# Nanobody substitutions at the surface of a DNA repair methyltransferase

The target was methylated-DNA--protein-cysteine methyltransferase from Alphaproteobacteria.

Target sequence: MPQLSLHSPLGPITLSEEEGKIISLDWGWGRDQTETPLLCQAREWLDNWFDDPLAVGAFPFQLDPYGTAYQKKIWAALQEIPVGETTTYGELAKKIGGSPQSVGQAVGRNPIPILIPCHRVVGASSLGGYSGDGGVDDKAWLLRLEGAKFPYHT

Starting nanobody, numbered sequentially along the chain: EVQLVESGGRLVRTGGSLRLSCAASGFTFSGYAMGWFRQAPGKEREVVAAITLSGNATWHADSVKGRFTISRDNAKNTVYLQMNSLKPEDTAVYYCAAGNLRRLLSGGGDYWGQGTQVTVSS

This is the structural model for those sequences.
């Protein structure tokens, strides 16, 4: 319903809100612009995050991504990965009790990238995929911004 | 007194390379994102590249991607712009600026240098 767009180093992004919770982050400039208190504060938080992810604390507003119970379990686990750290699809699958393939599909369906940090999940020998407009290059950029060390070079 | 001093601007031929430097003093350099801007005669000043305070991530305008590379050395309080495959359209006065990343990408800055002229001949 309400949405608000912002410029970022990865191009324009759009936040959407429902019932006081962030429900999606989409790539591109949205058709509607509504400056709700939540969306304005989330935009300001993201501006500060892009300036220095290590200087900001955890995202202080509620996220409510639509998905299956399995997807939500995985997305909750992603939110526990600290800035500058990574895990692998295999390690996450062990933690959740799924397969690397099913975990990868759920990670790729993340409706709130950046805030649910799917970019912090990598393959054993590659970065894996990413849903942003720049694909793997955006993932590498986010990891570099966070100061993360990863085994794959693009 | 805050100072940003650009250097390295000169005349180069199309296809040539040039490295600009910007020496900073009078403020905590490592606490600021840095940007390079350019202004051609009769045009508005535009941001061409920016770099985060740590140097971990960079941004480049589409018109210079793959040709220009911003970098910084926080130990030397210096930001650089490596310019390759230069074109006549790159002819401009180049400025460095300090600020936060959002402000730089919006065309602003807290502190500005006086600029260095780059001229690319055909």
């Amino acid at each position: 319903m309400p949405q608000l767009s912002l410029h970022s180093p990865l191009g324009p992004i759009t936040l959407s809100e429902e019932e006081g919770k962030i429900i999606s982050l989409d790539w591109g400039w949205g058709r509607d612009q509504t400056e709700t208190p939540l969306l304005c504060q989330a935009r300001e938080w993201l501006d500060n995050w892009f300036d220095d992810p290590l200087a900001v604390g955890a995202f202080p507003f509620q996220l409510d991504p639509y998905g299956t119970a399995y997807q939500k379990k995985i997305w909750a686990a992603l939110q526990e990965i600290p800035v500058g750290e990574t895990t692998t699809y295999g390690e996450l699958a062990k933690k959740i009790g799924g397969s690397p393939q099913s975990v990868g599909q759920a990670v790729g369906r993340n409706p709130i990238p950046i805030l649910i940090p799917c970019h912090r999940v990598v393959g054993a020998s590659s970065l894996g995929g990413y849903s942003g407009d720049g694909g793997v290059d955006d993932k590498a950029w986010l990891l570099r911004l966070e100061g993360a060390k990863f085994p794959y070079h693009t | 007194e805050v100072q940003l001093v650009e250097s390295g601007g000169r005349l180069v031929r199309t296809g040539g390379s040039l490295r600009l430097s910007c020496a900073a003093s009078g403020f905590t350099f490592s606490g600021y994102a840095m940007g390079w801007f350019r202004q051609a005669p009769g045009k508005e000043r535009e941001v061409v590249a920016a770099i985060t305070l740590s140097g971990n991530a960079t941004w480049h305008a589409d018109s210079v991607k793959g040709r220009f590379t911003i970098s910084r050395d926080n130990a030397k309080n210096t930001v650089y712009l490596q310019m390759n495959s230069l074109k006549p359209e790159d002819t401009a006065v180049y400025y460095c600026a300090a600020g936060n990343l959002r402000r730089l990408l919006s065309g602003g800055g807290d502190y500005w240098g006086q600029g260095t002229q780059v001229t690319v001949s055909s």

All structures and binding outcomes here are predictions from computer models, not measurements.

## CDR2 and neighboring loops

Step 1 made L53M/N56D in the nanobody's CDR2, where L53 grazed target D51 and D52, and N56 rested against target L145. Predicted affinity fell, and the starting design remained the current lead. The variant could not be placed reliably, leaving its contacts and each substitution's share unknown.

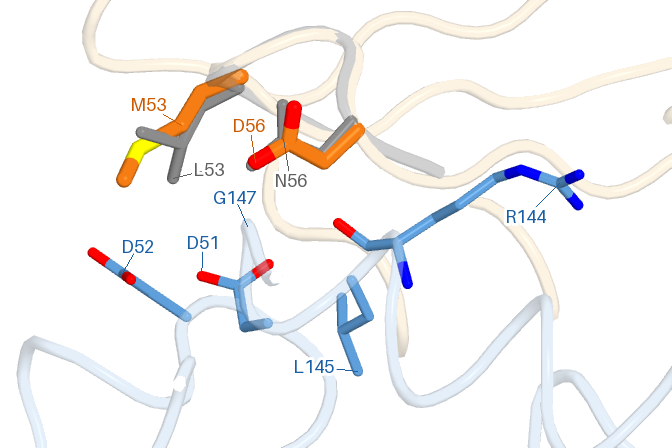
L53M/N56D is overlaid on the earlier pose near target D51, D52, R144 and L145, with old side chains gray, new ones orange and target residues blue. Only one of the repeated predictions is pictured each time, with dashes for its possible hydrogen bonds; the text goes by what most predictions agree on, which may be fewer bonds.

Step 2, A57I, enlarged an alanine that lay against target W141 and L145. The variant was predicted to bind more weakly. Its position was uncertain, but a branched side chain may have been too bulky where a methyl group had fitted.

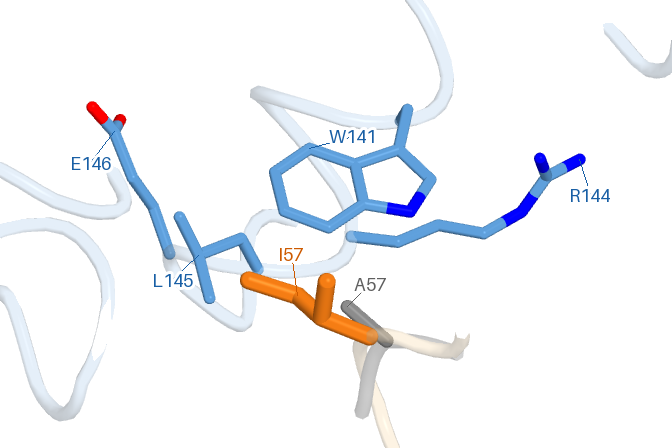
A57I is overlaid on the earlier pose beside target W141 and L145.

Step 3 introduced A33L/L105G. A33 in CDR1 just reached target D51, while L105 in CDR3 leaned on target P9. Predicted affinity dropped, and no dependable complex emerged. Glycine would remove a nonpolar contact and leucine might crowd the aspartate, though the effects were not separated.

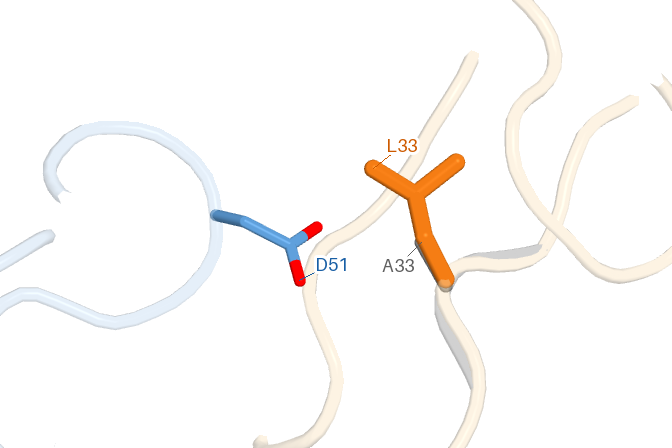
A33L is overlaid on the earlier pose near target D51.

In step 4, N56S/L101Y shortened the residue beside target L145 and replaced a leucine that touched target P9 and F50 and hydrogen-bonded through its backbone to D51. Weaker binding was predicted. The new contacts were unresolved; tyrosine may have been too large, or serine too short.

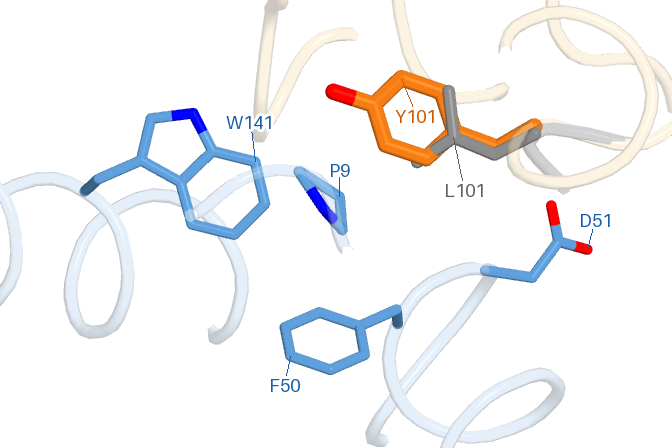
L101Y is overlaid on the earlier pose among target P9, F50, D51 and W141.

Step 5, T58P/L101Y, paired the same tyrosine with a change at T58, whose backbone hydrogen-bonded to target W141. Again predicted affinity fell, with no trustworthy placement. Proline restricts the backbone and lacks an amide hydrogen, so it could have disturbed that bond, although the tyrosine was also suspect.

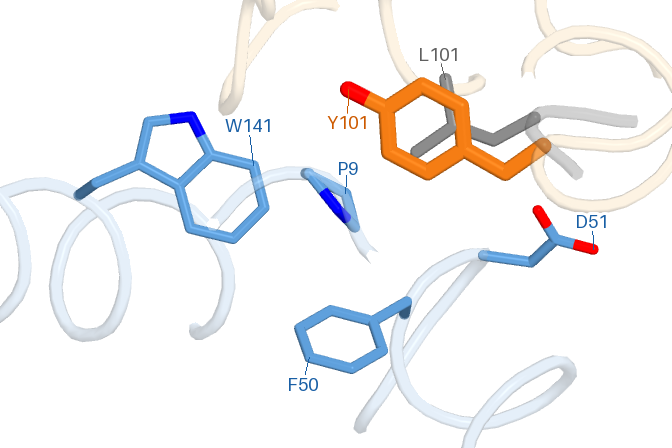
L101Y is shown with target P9, F50, D51 and W141.

Step 6 made L53Y alone, at the leucine bordering target D51 and D52. This variant was predicted to bind more weakly. Its binding geometry was unclear, but a large ring may have fitted poorly beside the two aspartates.

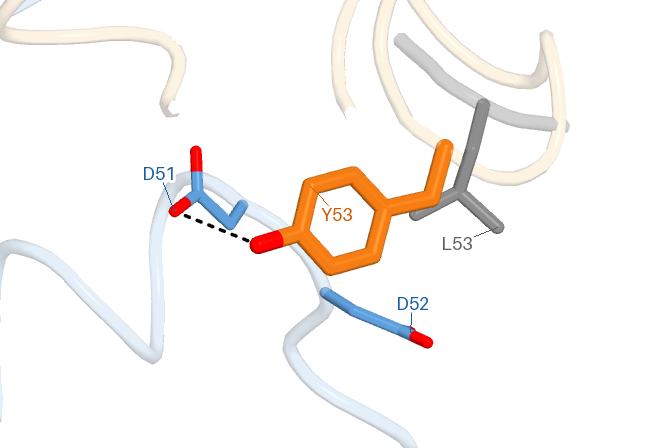
L53Y is shown beside target D51 and D52.

Step 7, N56F, put an aromatic ring in place of the amide lying against target L145. Predicted affinity declined, so the starting design was still the current lead. No reliable contacts explained the loss; perhaps the site lacked room for a ring, despite its hydrophobic neighbor.

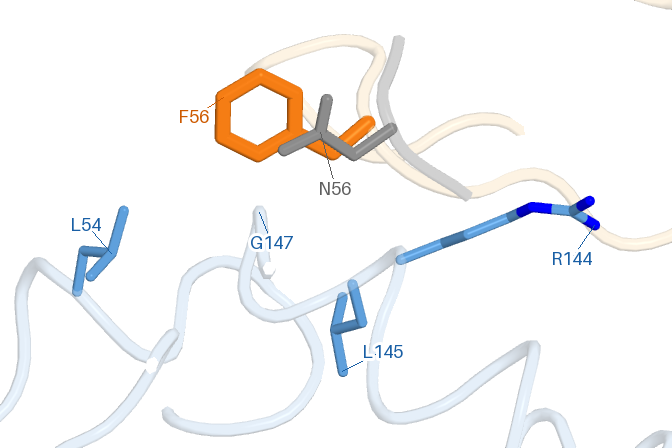
N56F is shown near target R144, L145 and G147.

## Around the target's acidic helix

Step 8 made N100R in CDR3, where the asparagine had only brushed target D51. Predicted affinity rose sharply, and the variant became the current lead. R100 formed salt bridges with target E44 and D51 and a hydrogen bond to N48. These residues lay on successive helical turns, and arginine's length and broad, positively charged tip probably let it engage them together. That evidently outweighed a new close approach between binder R102 and the similarly charged target R43.

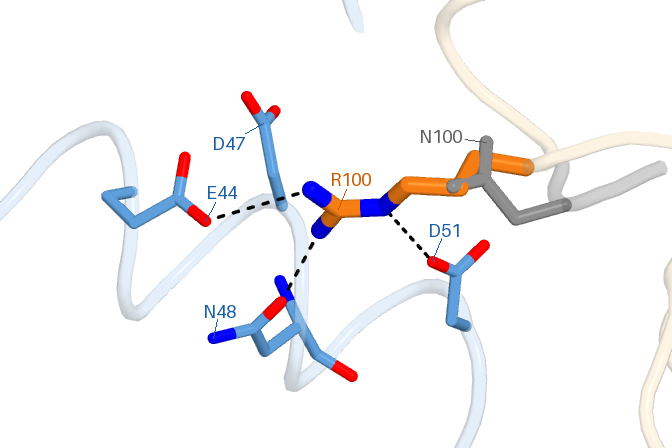
N100R is shown with target E44, D47, N48 and D51.

Step 9 tried N56V/L101V. In the current lead, N56 met target L145, while L101 touched P9 and kept its backbone bond to D51. The pair was predicted to bind far more weakly and was dropped. It had no well-defined position on the target. Valine branches close to the backbone and may have fitted badly at either site.

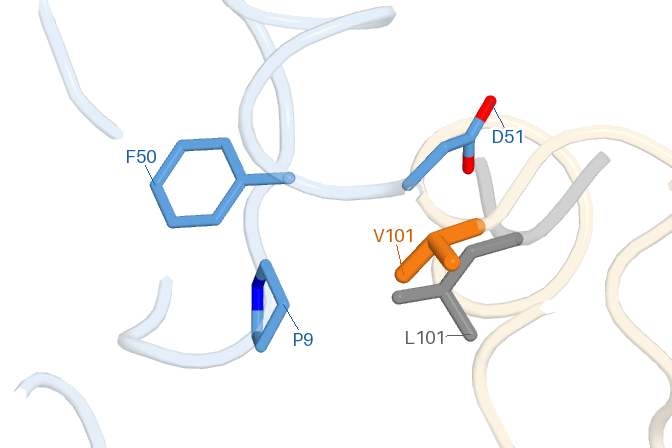
L101V is shown with target P9, F50 and D51.

Step 10 introduced L53I/R103S. L53 now lay against target D52, whereas R103 had no persistent partner. Predicted affinity rose, and both substitutions were carried forward. I53 settled against target D51, S103 made no lasting contact, and binder R102 was no longer close to target R43. Better packing or reduced repulsion could have helped, but neither substitution could be credited alone.

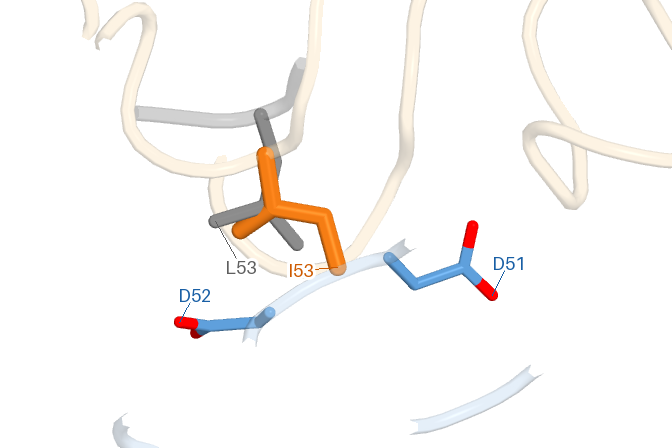
L53I is shown beside target D51 and D52.

## CDR3 and the target's N-terminal segment

Step 11, S106T, added a methyl group to a serine that had no consistent contact with the target. The variant was predicted to bind more tightly and became the current lead. T106 rested against target H7, suggesting that the extra carbon bridged a small gap to the histidine.

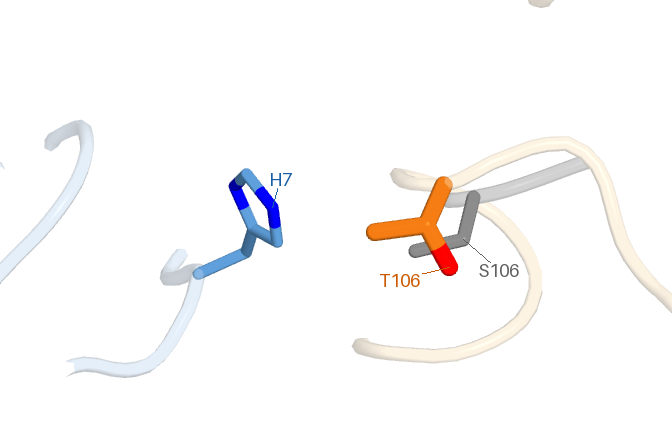
S106T is shown next to target H7.

In step 12, L105I exchanged the leucine on target P9 for its isomer. Predicted affinity was essentially unchanged, and leucine was retained. I105 touched both S8 and P9 of the target, so similar nonpolar bulk seemed to serve equally well, with no evident benefit from the added contact.

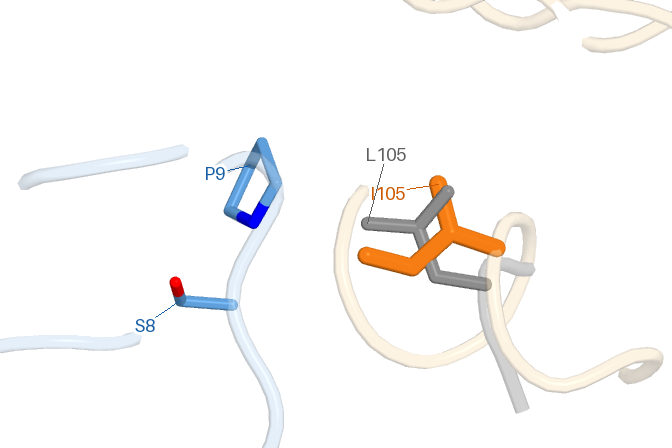
L105I is shown with target S8 and P9.

## Charged and polar side chains across the interface

Step 13, R100A, removed the side chain that linked to target E44, N48 and D51. Predicted affinity fell steeply. Alanine made only glancing contact with D51, and the salt bridges and hydrogen bond disappeared. Together with step 8, this suggested that the position needed reach and positive charge, which neither alanine nor asparagine supplied.

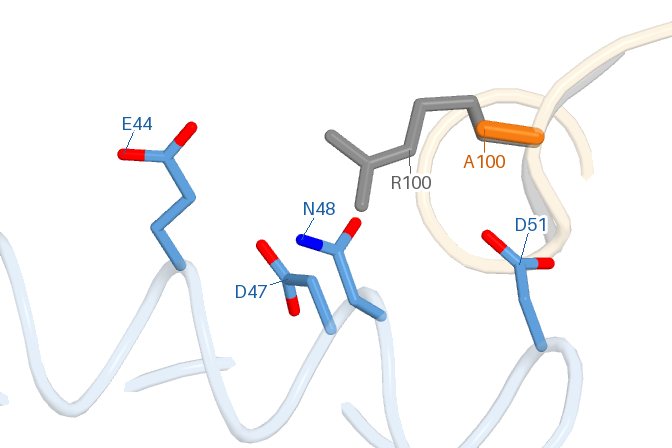
R100A is shown with target E44, D47, N48 and D51.

Step 14 made N56D by itself, turning the amide against target L145 into a carboxylate. Much weaker binding was predicted. D56 lost L145 and only skimmed target R144 and G147, while binder I53 lost its contact with D51. Because aspartate and asparagine are similar in size, charge was the likely cause: stripping water from a carboxylate beside a leucine is costly.

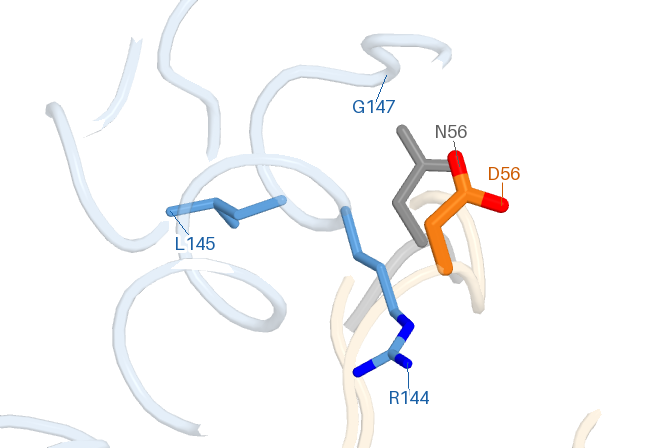
N56D is shown near target R144, L145 and G147.

Step 15, N56E, placed a longer acid at the same site beside target L145. Here too predicted affinity dropped sharply. E56 gave up that contact and scarcely reached target R144, forming no salt bridge. Extra length apparently did not offset the cost of the charge.

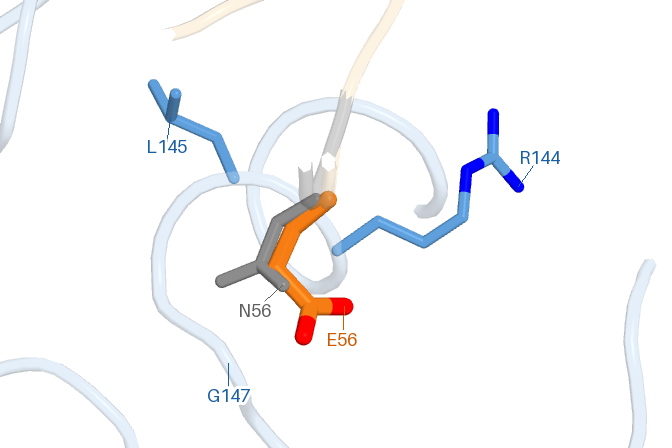
N56E is shown near target R144, L145 and G147.

Step 16 introduced I53P/R102G. I53 sat against target D51, and R102 both lay along target D47 and formed a salt bridge with it. The variant was predicted to bind far more weakly, so the current lead stood. P53 still met D51, but G102 lost D47 and merely grazed D51. Binder T52 also parted from target L145, L101 parted from F50, and R100 lost its salt bridge to D51. Losing the arginine probably mattered, although proline or glycine could each have reshaped a loop.

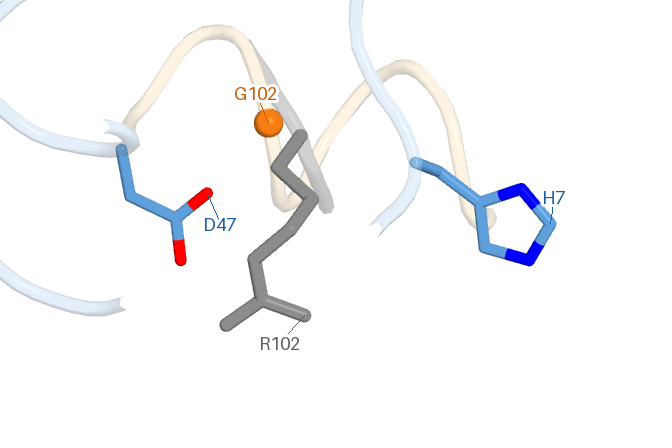
R102G is shown with target H7 and D47.

## CDR1 and the contact with target P9

Step 17, G31S, altered a CDR1 glycine with no stable partner on the target. Predicted affinity held about level, and the substitution was not kept. Serine found no partner either, consistent with a position outside the interface.

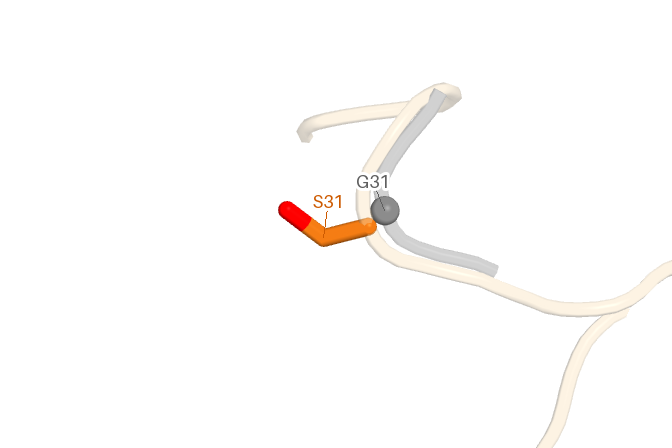
G31S is shown with no target residue near enough to be drawn.

Step 18, L105V, shortened the side chain resting on target P9. Predicted affinity fell, and leucine stayed. V105 made only faint contact with target S8 and P9, and a new contact between binder R100 and target D47 did not compensate. Since isoleucine had been tolerated, the problem was probably valine's smaller size rather than its branching.

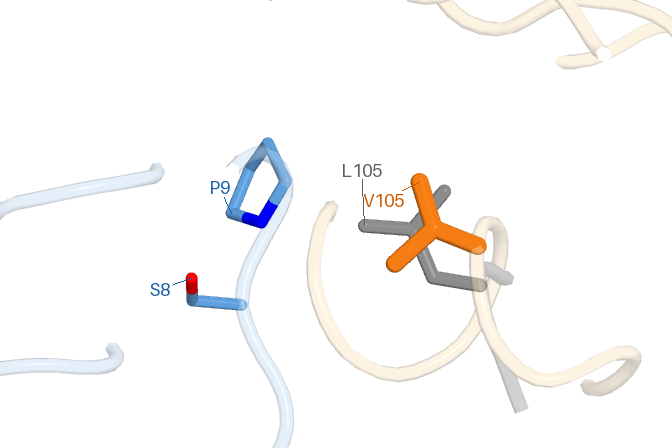
L105V is shown with target S8 and P9.

## The whole interface

The best design carried L53I/N100R/R103S/S106T and was predicted to bind far more tightly than the start, with a confidently modeled interface.

Final sequence: EVQLVESGGRLVRTGGSLRLSCAASGFTFSGYAMGWFRQAPGKEREVVAAITISGNATWHADSVKGRFTISRDNAKNTVYLQMNSLKPEDTAVYYCAAGRLRSLLTGGGDYWGQGTQVTVSS

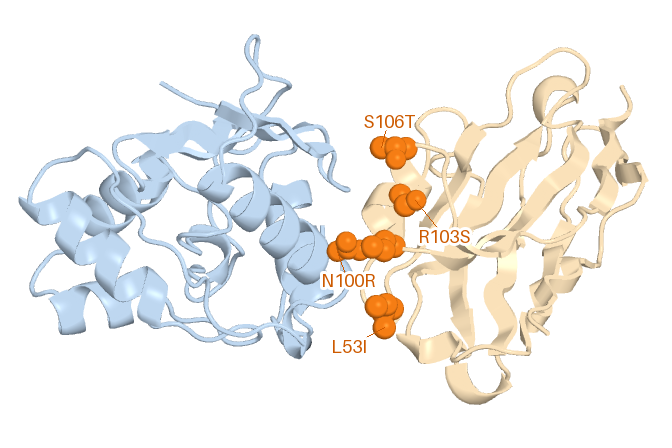
The final complex is shown with the target pale blue, the binder pale orange and side chains that differ from the start as orange spheres.

The predictions favored a binder that met the target's acidic helix with long, positive side chains. The clearest case was R100, reaching E44, N48 and D51; R102 paired with D47, though it was never changed alone. Nonpolar contacts lay alongside: binder W59, L101 and L105 gathered around target P9, and L101 also met F50. Position 105 suited leucine or isoleucine, and position 106 favored threonine over serine against target H7.

In CDR2, the predictions favored compact, neutral residues near target W141 and L145: asparagine at 56 and alanine at 57, accompanied by T52 and the backbone hydrogen bond from T58. Isoleucine at 53 was favored together with serine at 103. The changes to avoid were acids at 56, bulky replacements at 53, 56 or 57, and shorter side chains at 100 or 105. Replacing L101 or putting proline or glycine at contact positions also looked unfavorable, although that evidence came only from paired substitutions.